# Side-chain swaps in a nanobody against a bacterial iron-molybdenum cofactor biosynthesis domain

Target, a bacterial dinitrogenase iron-molybdenum cofactor biosynthesis domain-containing protein: MKIAITAETSQGLDSQVAQHFGHAPYFILVDIEDGAVTATRDIANPFAEAHQPGEIPEFIRQQNAEVMLSGGMGGRAIEFFTQAGIKTATGATGTVRESLEKYLGGTLVAAAPCAESVAHGHG

Starting binder, a 124-residue nanobody (VHH): QVQLVESGGGLVQAGGSLRLSCAASGRSISDYPVGWFRQAPGKEREFVAAISRKGRSTYYADSVKGRFTISRDNAKNTVYLQMNSLKPEDTAVYYCAATILLVGPSSASLYDYWGQGTQVTVSS

Predicted starting complex, target first:
């Protein structure tokens, strides 16, 4: 399984989760098999400063992510991921590792639009 | 919270065998990758073996490869360490530990839940 997580820094699993999907400076891509991390990759968000609607979700889809985790996420991004068959979860806090543990343990809630992301829906 | 209890330790002659058990309670062990660690007197805790949630991947320290086998029986809520061809250098307290996410199988600080340990003593 490949999971993408928004991050404030490029410190792999120790990175702090970014609270706003569209403005996250980094994404951490984590490959997980059977509860074990098999690979991590830190990616700078090429659209962190400015983006058109759909650019960031399409960028994530191109990484072959199956799940997108964030602190918060706008409704347009959630709709894009849903149509692409990518699961979403919001309410992630703390480190990337901690948010992955909550997701895998079933304690993260369903994705909900972030009010700031909705206000900036197109970039 | 998962609680872990090790058993099966004891005194054994060099060349002998023991099987350690790590029994879980409070939560199903099937939710957790599990590791075995050991600590001899005056030494740092060292990695022995780890197993993924369904047992598809196993990991061993070089010092035990070919002699030790980690396994799990999720229906019995238990993880095992089969120790064969035991050496005096294997003498230690053995701990099982669990995490929801196995990042570095050998990194003790990344395991969240720990048993109390069981003593293994290998006489020459």
């Amino acid at each position: 399984m490949k999971i993408a997580i928004t991050a404030e820094t490029s410190q792999g699993l120790d990175s702090q989760v970014a609270q706003h999907f569209g403005h996250a400076p980094y994404f951490i891509l984590v490959d997980i098999e059977d509860g074990a991390v098999t690979a991590t990759r830190d990616i700078a968000n090429p659209f962190a400063e400015a983006h058109q609607p759909g650019e960031i979700p399409e960028f994530i889809r191109q990484q072959n992510a199956e799940v997108m985790l964030s602190g918060g996420m706008g409704g347009r991004a959630i709709e894009f991921f849903t149509q692409a068959g990518i699961k979403t979860a919001t309410g992630a806090t703390g480190t990337v590792r901690e948010s992955l543990e909550k997701y895998l343990g079933g304690t993260l809630v369903a994705a909900a639009p972030c009010a700031e992301s909705v206000a900036h829906g197109h970039g | 919270q998962v609680q872990l209890v090790e058993s099966g330790g004891g005194l054994v002659q060099a060349g002998g065998s023991l099987r350690l058990s790590c029994a879980a309670s409070g939560r199903s062990i099937s939710d957790y990758p599990v590791g075995w660690f050991r600590q001899a007197p005056g030494k740092e805790r060292e990695f022995v073996a780890a197993i993924s949630r369904k047992g598809r991947s196993t990991y061993y320290a070089d010092s035990v490869k070919g002699r030790f086998t980690i396994s799990r029986d999720n229906a019995k809520n238990t993880v095992y360490l089969q120790m064969n061809s035991l050496k005096p250098e294997d003498t230690a307290v053995y701990y099982c530990a669990a995490t929801i996410l196995l990042v570095g199988p050998s990194s003790a600080s990344l395991y969240d839940y720990w048993g109390q340990g069981t003593q293994v003593t290998v006489s020459s």

The site comprises a target hairpin, in which the D34–G35 turn links strand residues I32 and E33 to A36 and V37, together with nearby L13 and a helix bearing R97, L100, E101 and L104. The nanobody's CDR2 loop surrounds the target's D34, CDR1 rests against the turn, and CDR3 lies between hairpin and helix. Numbering runs sequentially along each chain and follows no antibody scheme.

All structures are computed, and every effect on binding comes from a calculated interface score rather than an experiment. Each mutant carries swaps in the nanobody and is compared with the reference, the best design up to that point.

## CDR2 and CDR3 along the hairpin

The mutant combining S52R and L110F scores about level with the reference. In CDR2, S52 hydrogen-bonds to the target's D34. Arginine touches D34 and reaches A36 but gives up that bond, and the backbones of binder K54 and R56 also lose their bonds to D34. In CDR3, F110 lies against the target's R97 as leucine does. A positive charge near the aspartate brings no net gain in this pairing, and neither swap is kept.

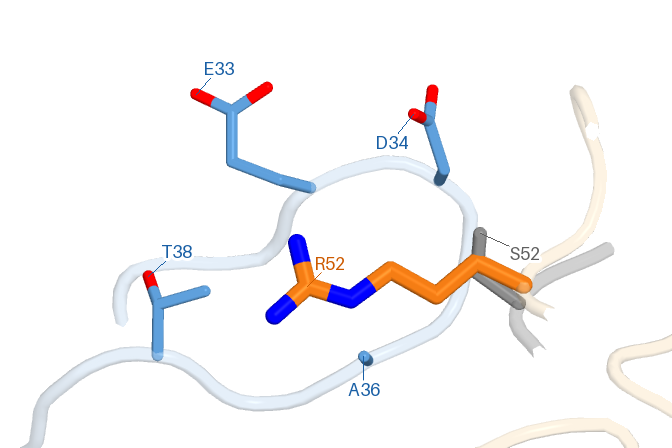
S52R near target E33, D34 and A36, with the old side chain in gray, the new one in orange and target residues in blue. In every panel, a dashed line is a polar contact in that particular model; a bond that most other predictions lack is treated as absent in the text.

With L102N, the nanobody is far less likely to bind, by the model. The backbone of L102 hydrogen-bonds to the backbone of target G35 and V37, while its side chain covers A36. The mutant cannot be placed reliably. Asparagine could make the same backbone bonds, so the leucine side chain probably helps hold this stretch against the strand.

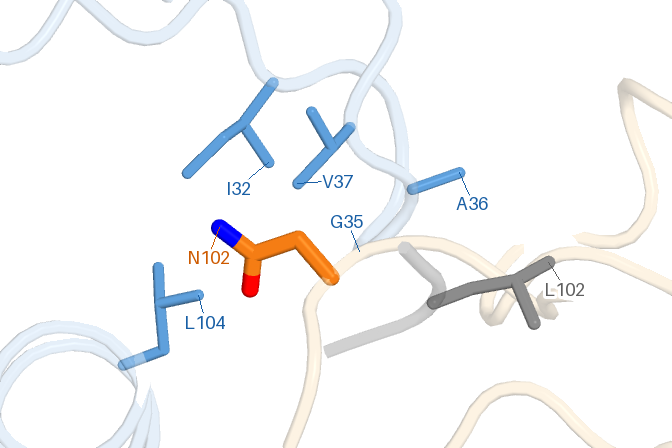
L102N overlaid on the reference pose, near target G35, A36 and V37.

R53H together with R56K has a negative predicted effect. Both arginines contact the target's D34 and bond to it through their backbones, and R53 also touches G35. The mutant's position is uncertain. Histidine is shorter and mostly uncharged, and lysine keeps the charge with fewer hydrogen-bond donors, but their effects cannot be separated.

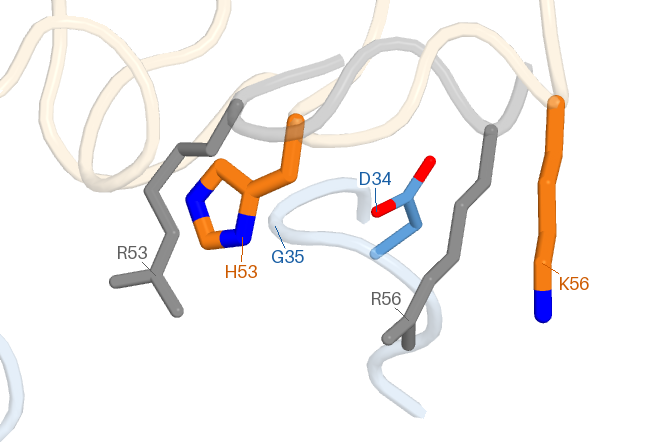
R53H and R56K beside target D34 and G35.

For V103D with D112S, the modelled interface deteriorates sharply. V103 sits against target L13 and R97, while binder D112 lies near the like-charged target E101. On paper, the swaps offer R97 an acid and remove a repulsion, yet no dependable complex emerges. Aspartate may be a poor fit beside L13, or D112 may support the CDR3 conformation.

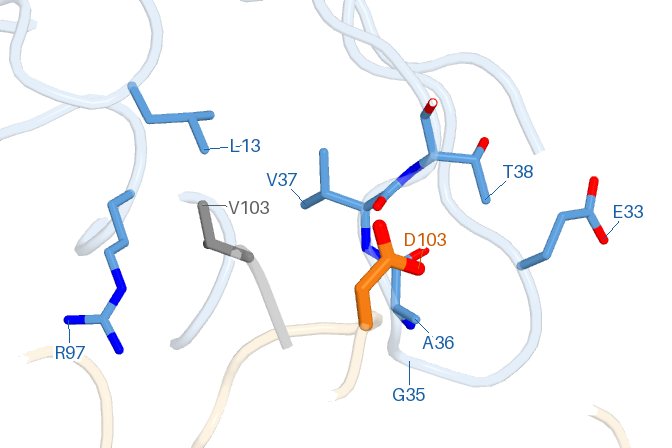
V103D overlaid on the reference pose, near target L13, V37 and R97.

L102I is inferior by the score. The reference's backbone pairing with target G35 and V37 and its contact with A36 give way to an uncertain placement. Isoleucine is as hydrophobic as leucine but branches closer to the backbone. Taken with L102N, this suggests that shape matters here as well as nonpolar character.

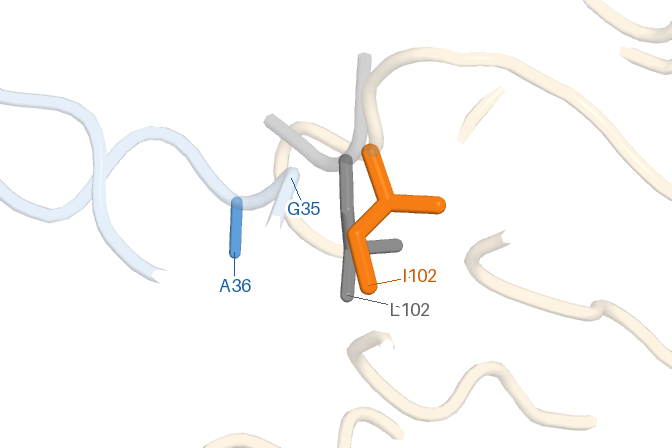
L102I beside target G35 and A36.

The predicted effect of R56T plus V103Y is strongly negative. Threonine shortens and neutralizes a side chain lying against the target's D34, and tyrosine puts a large ring where valine meets target L13 and R97. Lost contact or crowding could be responsible, but the model offers no trustworthy arrangement to distinguish them.

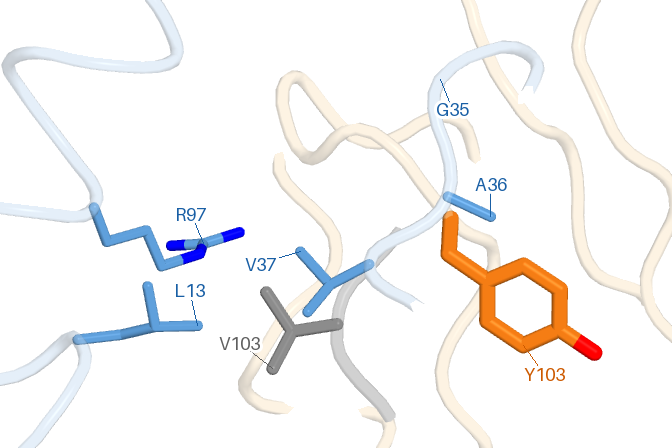
V103Y overlaid on the reference pose, near target L13, V37 and R97.

R56I and L101Y together leave the nanobody much less likely to bind, by the model. Binder L101 occupies a hydrophobic patch formed by target I32, V37 and L100, which may be too tight for tyrosine. Isoleucine also removes the charge beside the target's D34. The mutant's placement is unresolved, and the starting design remains the reference.

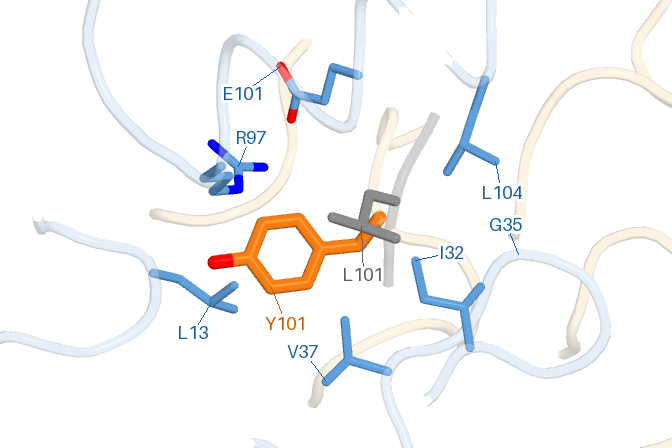
L101Y overlaid on the reference pose, near target I32, V37, R97 and L104.

## CDR1 and CDR2 around the turn

With D31I and S57L, the modelled interface improves. Position 31 in CDR1 makes no consistent target contact as either residue. In CDR2, S57 only grazes the target's D34, whereas leucine lies against E33, plausibly covering the nonpolar stem of that glutamate. This contact is the more evident explanation, although an indirect effect of I31 is possible. Both swaps enter the reference.

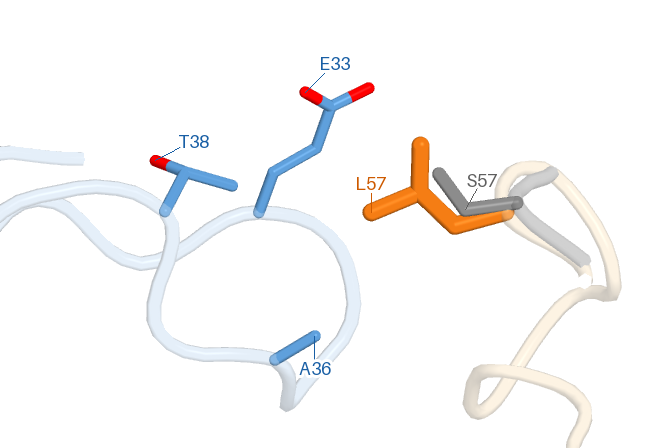
S57L beside target E33, A36 and T38.

S52E is far inferior by the score. It replaces a small hydrogen-bonding partner of the target's D34 with a longer, negatively charged one, and the complex is no longer reliably modelled. Since the earlier arginine mutant holds its score, repulsion between the acids is a likelier cause than size alone.

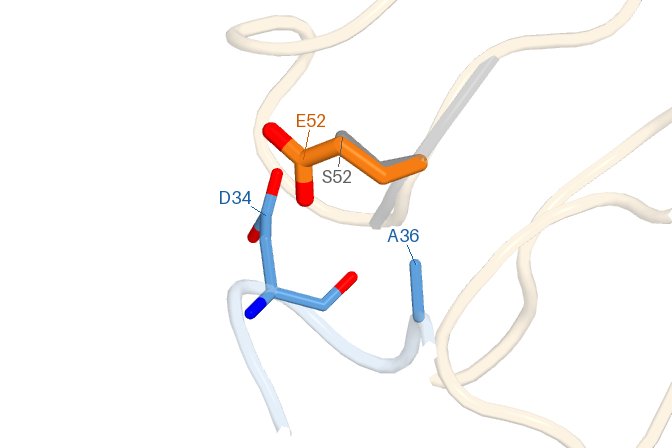
S52E overlaid on the reference pose, near target D34 and A36.

R53Y carries a negative predicted effect. Tyrosine preserves the backbone bond to target D34 and the contacts with D34 and G35, but binder G55 loses its own backbone bond to D34. The ring may disturb the loop around the aspartate, and the loss of positive charge may add to the cost. Either would also fit the earlier mutant containing R53H.

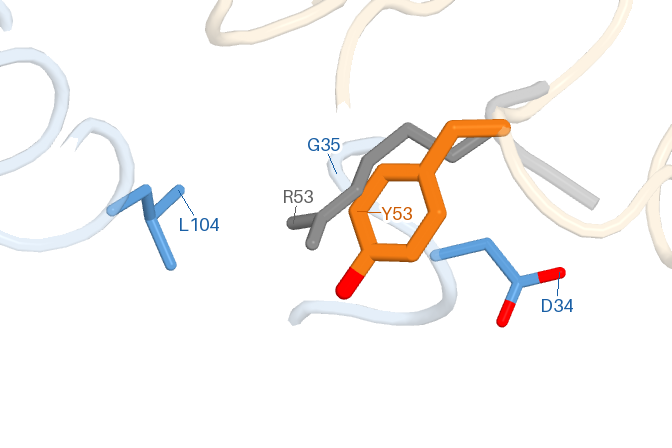
R53Y beside target D34, G35 and L104.

P33S makes the nanobody more likely to bind, by the model. Proline rests on the target's G35, while serine only brushes D34 and G35. Elsewhere, binder L101 gains contact with target R97. Removing the rigid ring may let the loops settle differently, which would make the benefit indirect. S33 is carried forward.

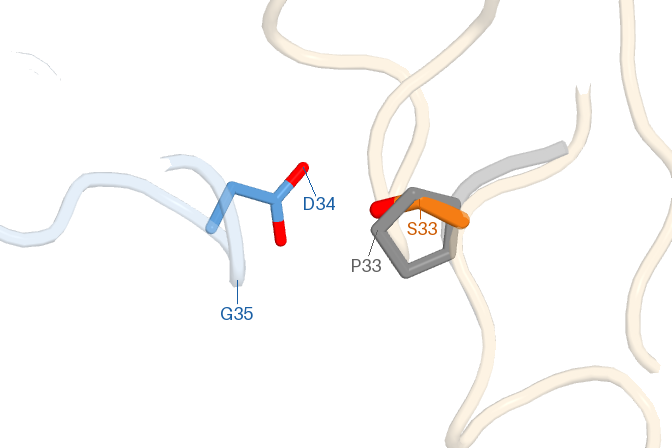
P33S beside target D34 and G35.

K54S leaves the score essentially unchanged. The backbone bond to target D34 persists, and a hydrogen bond from the serine hydroxyl replaces the lysine's packing contact. Binder R56 also gains a salt bridge to target E33. These gains may merely offset the lost contact and charge, and the reference keeps K54.

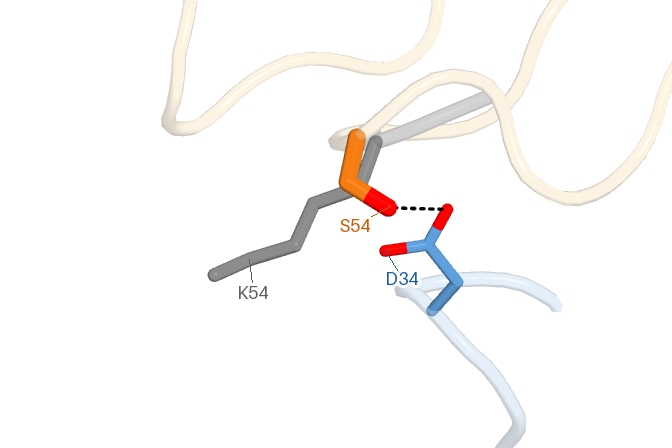
K54S beside target D34.

## The hydrophobic patch and the acidic edge

The modelled interface deteriorates severely with R56H and L101R. In the current reference, binder L101 contacts target V37, R97, L100 and E101. Arginine might seem a partner for E101, but it would also bring charge into a largely nonpolar space next to R97. Histidine meanwhile shortens the side chain beside target D34. No credible placement results, and neither swap can be singled out.

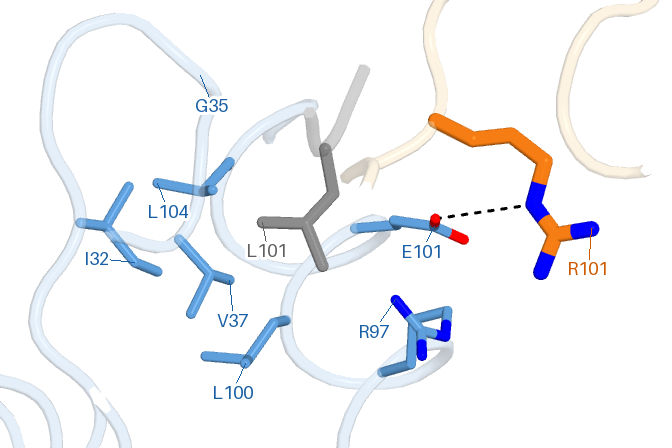
L101R among target V37, R97, L100 and E101.

Pairing L57Y with L101R also has a strongly negative predicted effect. Tyrosine replaces the leucine on target E33, arginine replaces the one between hairpin and helix, and the binding arrangement is again uncertain. L101R is common to this mutant and the previous one, making it the likelier cause and leaving the effect of Y57 unknown.

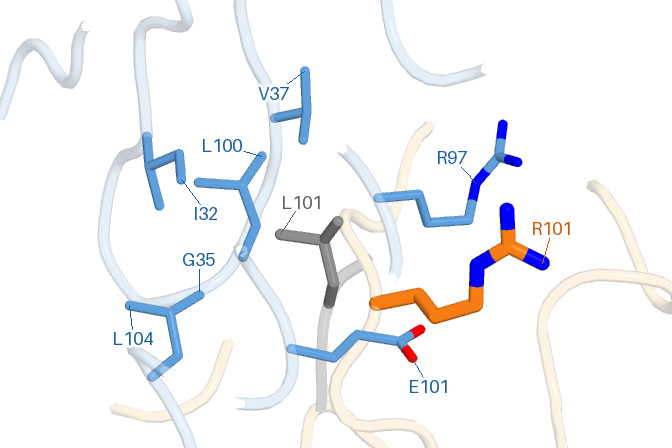
L101R overlaid on the reference pose, among target V37, R97, L100 and E101.

L57V alone is inferior by the score. Valine still touches the target's E33, so the contacts themselves do not explain the decline. Its shorter side chain presumably covers less of the glutamate, which would fit the earlier gain when leucine replaces serine.

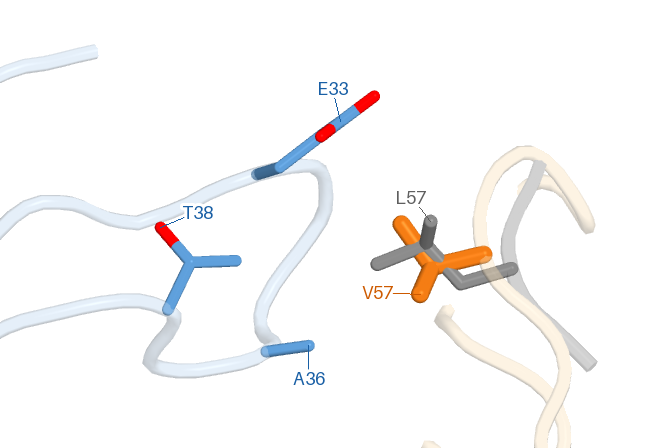
L57V beside target E33, A36 and T38.

## The helix face and the CDR2 tip

The mutant carrying S52T, K54S, T99V and V103E is superior by the score. T52 retains serine's hydrogen bond and contact with target D34, S54 adds a side-chain bond to D34, and V99, like threonine, only skims target E101. V103 touches just the target's L13 in this reference, whereas glutamate lies against both L13 and R97 and forms a salt bridge with R97. Binder R53 also reaches target L104, and R56 forms a salt bridge with target E33.

The bridge to R97 is an appealing explanation: glutamate has more reach and a longer nonpolar stem than the aspartate tried earlier. However, only K54S has been tested alone, with little effect, so the gain belongs to the combination. All four swaps pass into the reference.

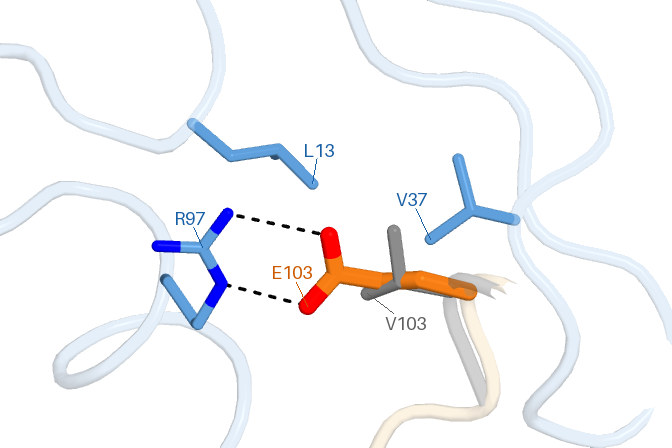
V103E beside target L13, V37 and R97.

S33G with L101Y is much less likely to bind, by the model. Glycine removes a side chain that lightly contacts target D34 and G35 and may loosen CDR1. Tyrosine replaces a leucine now enclosed by target I32, V37, R97, L100 and E101. As with the earlier L101Y mutant, the placement is unreliable, which is consistent with crowding but does not isolate it.

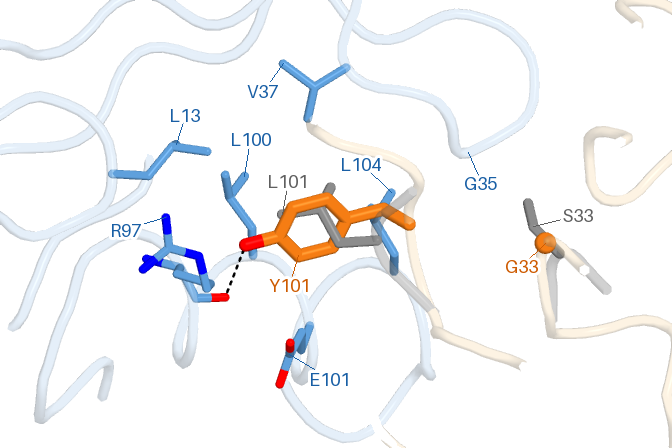
L101Y and S33G, with target G35, V37, R97, L100 and E101.

On introducing S54P, the modelled interface deteriorates drastically. S54 bonds to target D34 through both backbone and side chain, and the mutant has no well-defined placement. Lysine and serine are both accommodated here, and both have a backbone NH. Proline lacks that donor and restricts the loop's shape, which probably disrupts the fit around D34.

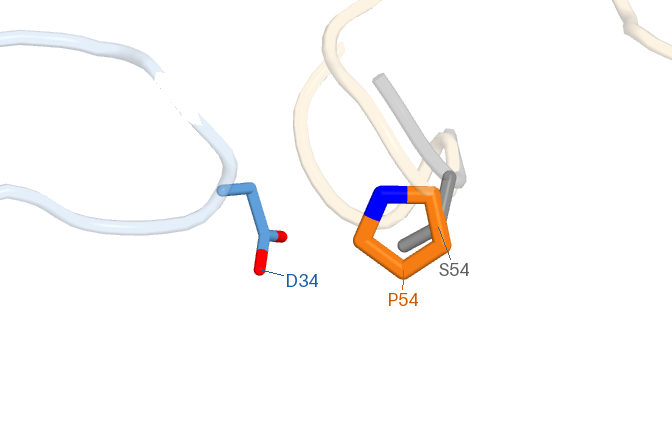
S54P beside target D34.

## The resulting interface

The best design overall carries D31I, P33S, S52T, K54S, S57L, T99V and V103E. It is far superior to the starting nanobody by the score, and its interface is predicted with confidence.

Final sequence: QVQLVESGGGLVQAGGSLRLSCAASGRSISIYSVGWFRQAPGKEREFVAAITRSGRLTYYADSVKGRFTISRDNAKNTVYLQMNSLKPEDTAVYYCAAVILLEGPSSASLYDYWGQGTQVTVSS

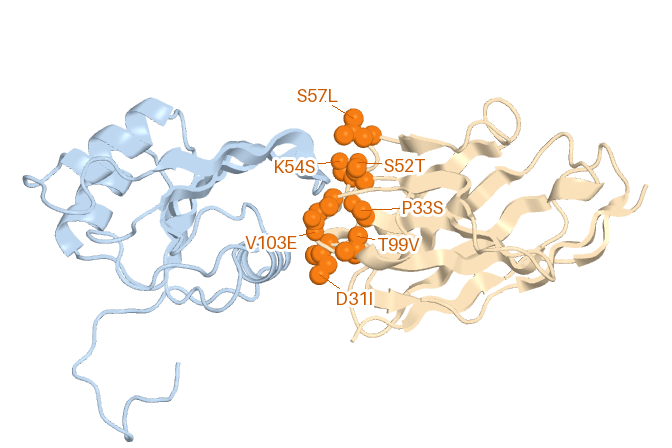
The whole final complex, with the target in pale blue, the binder in pale orange and side chains that differ from the start as orange spheres.

At the hairpin turn, the predictions favor surrounding the target's D34 with hydrogen-bond donors from binder positions 52 to 56. Small hydroxyl side chains suit 52 and 54, whereas glutamate at 52 and proline at 54 are to be avoided. Arginine is preferred at 53, where it reaches target L104. R56 pairs with target E33 and appears worth keeping, although its replacements are only tested alongside other swaps. Leucine outperforms valine at 57, against E33, and serine outperforms proline at binder position 33.

Between hairpin and helix, the predictions favor a closely fitting, nonpolar CDR3. Binder I100 meets target E101 and L104, and binder L101 fills the patch around target I32, V37 and L100; every mutant with tyrosine or arginine at 101 fares poorly, always with a second swap present. L102 pairs with the target backbone at G35 and V37, and even isoleucine is an inferior substitute. At the edge of the patch, the favored combination places glutamate at binder position 103, long enough to lie against the target's L13 while meeting the charge of R97.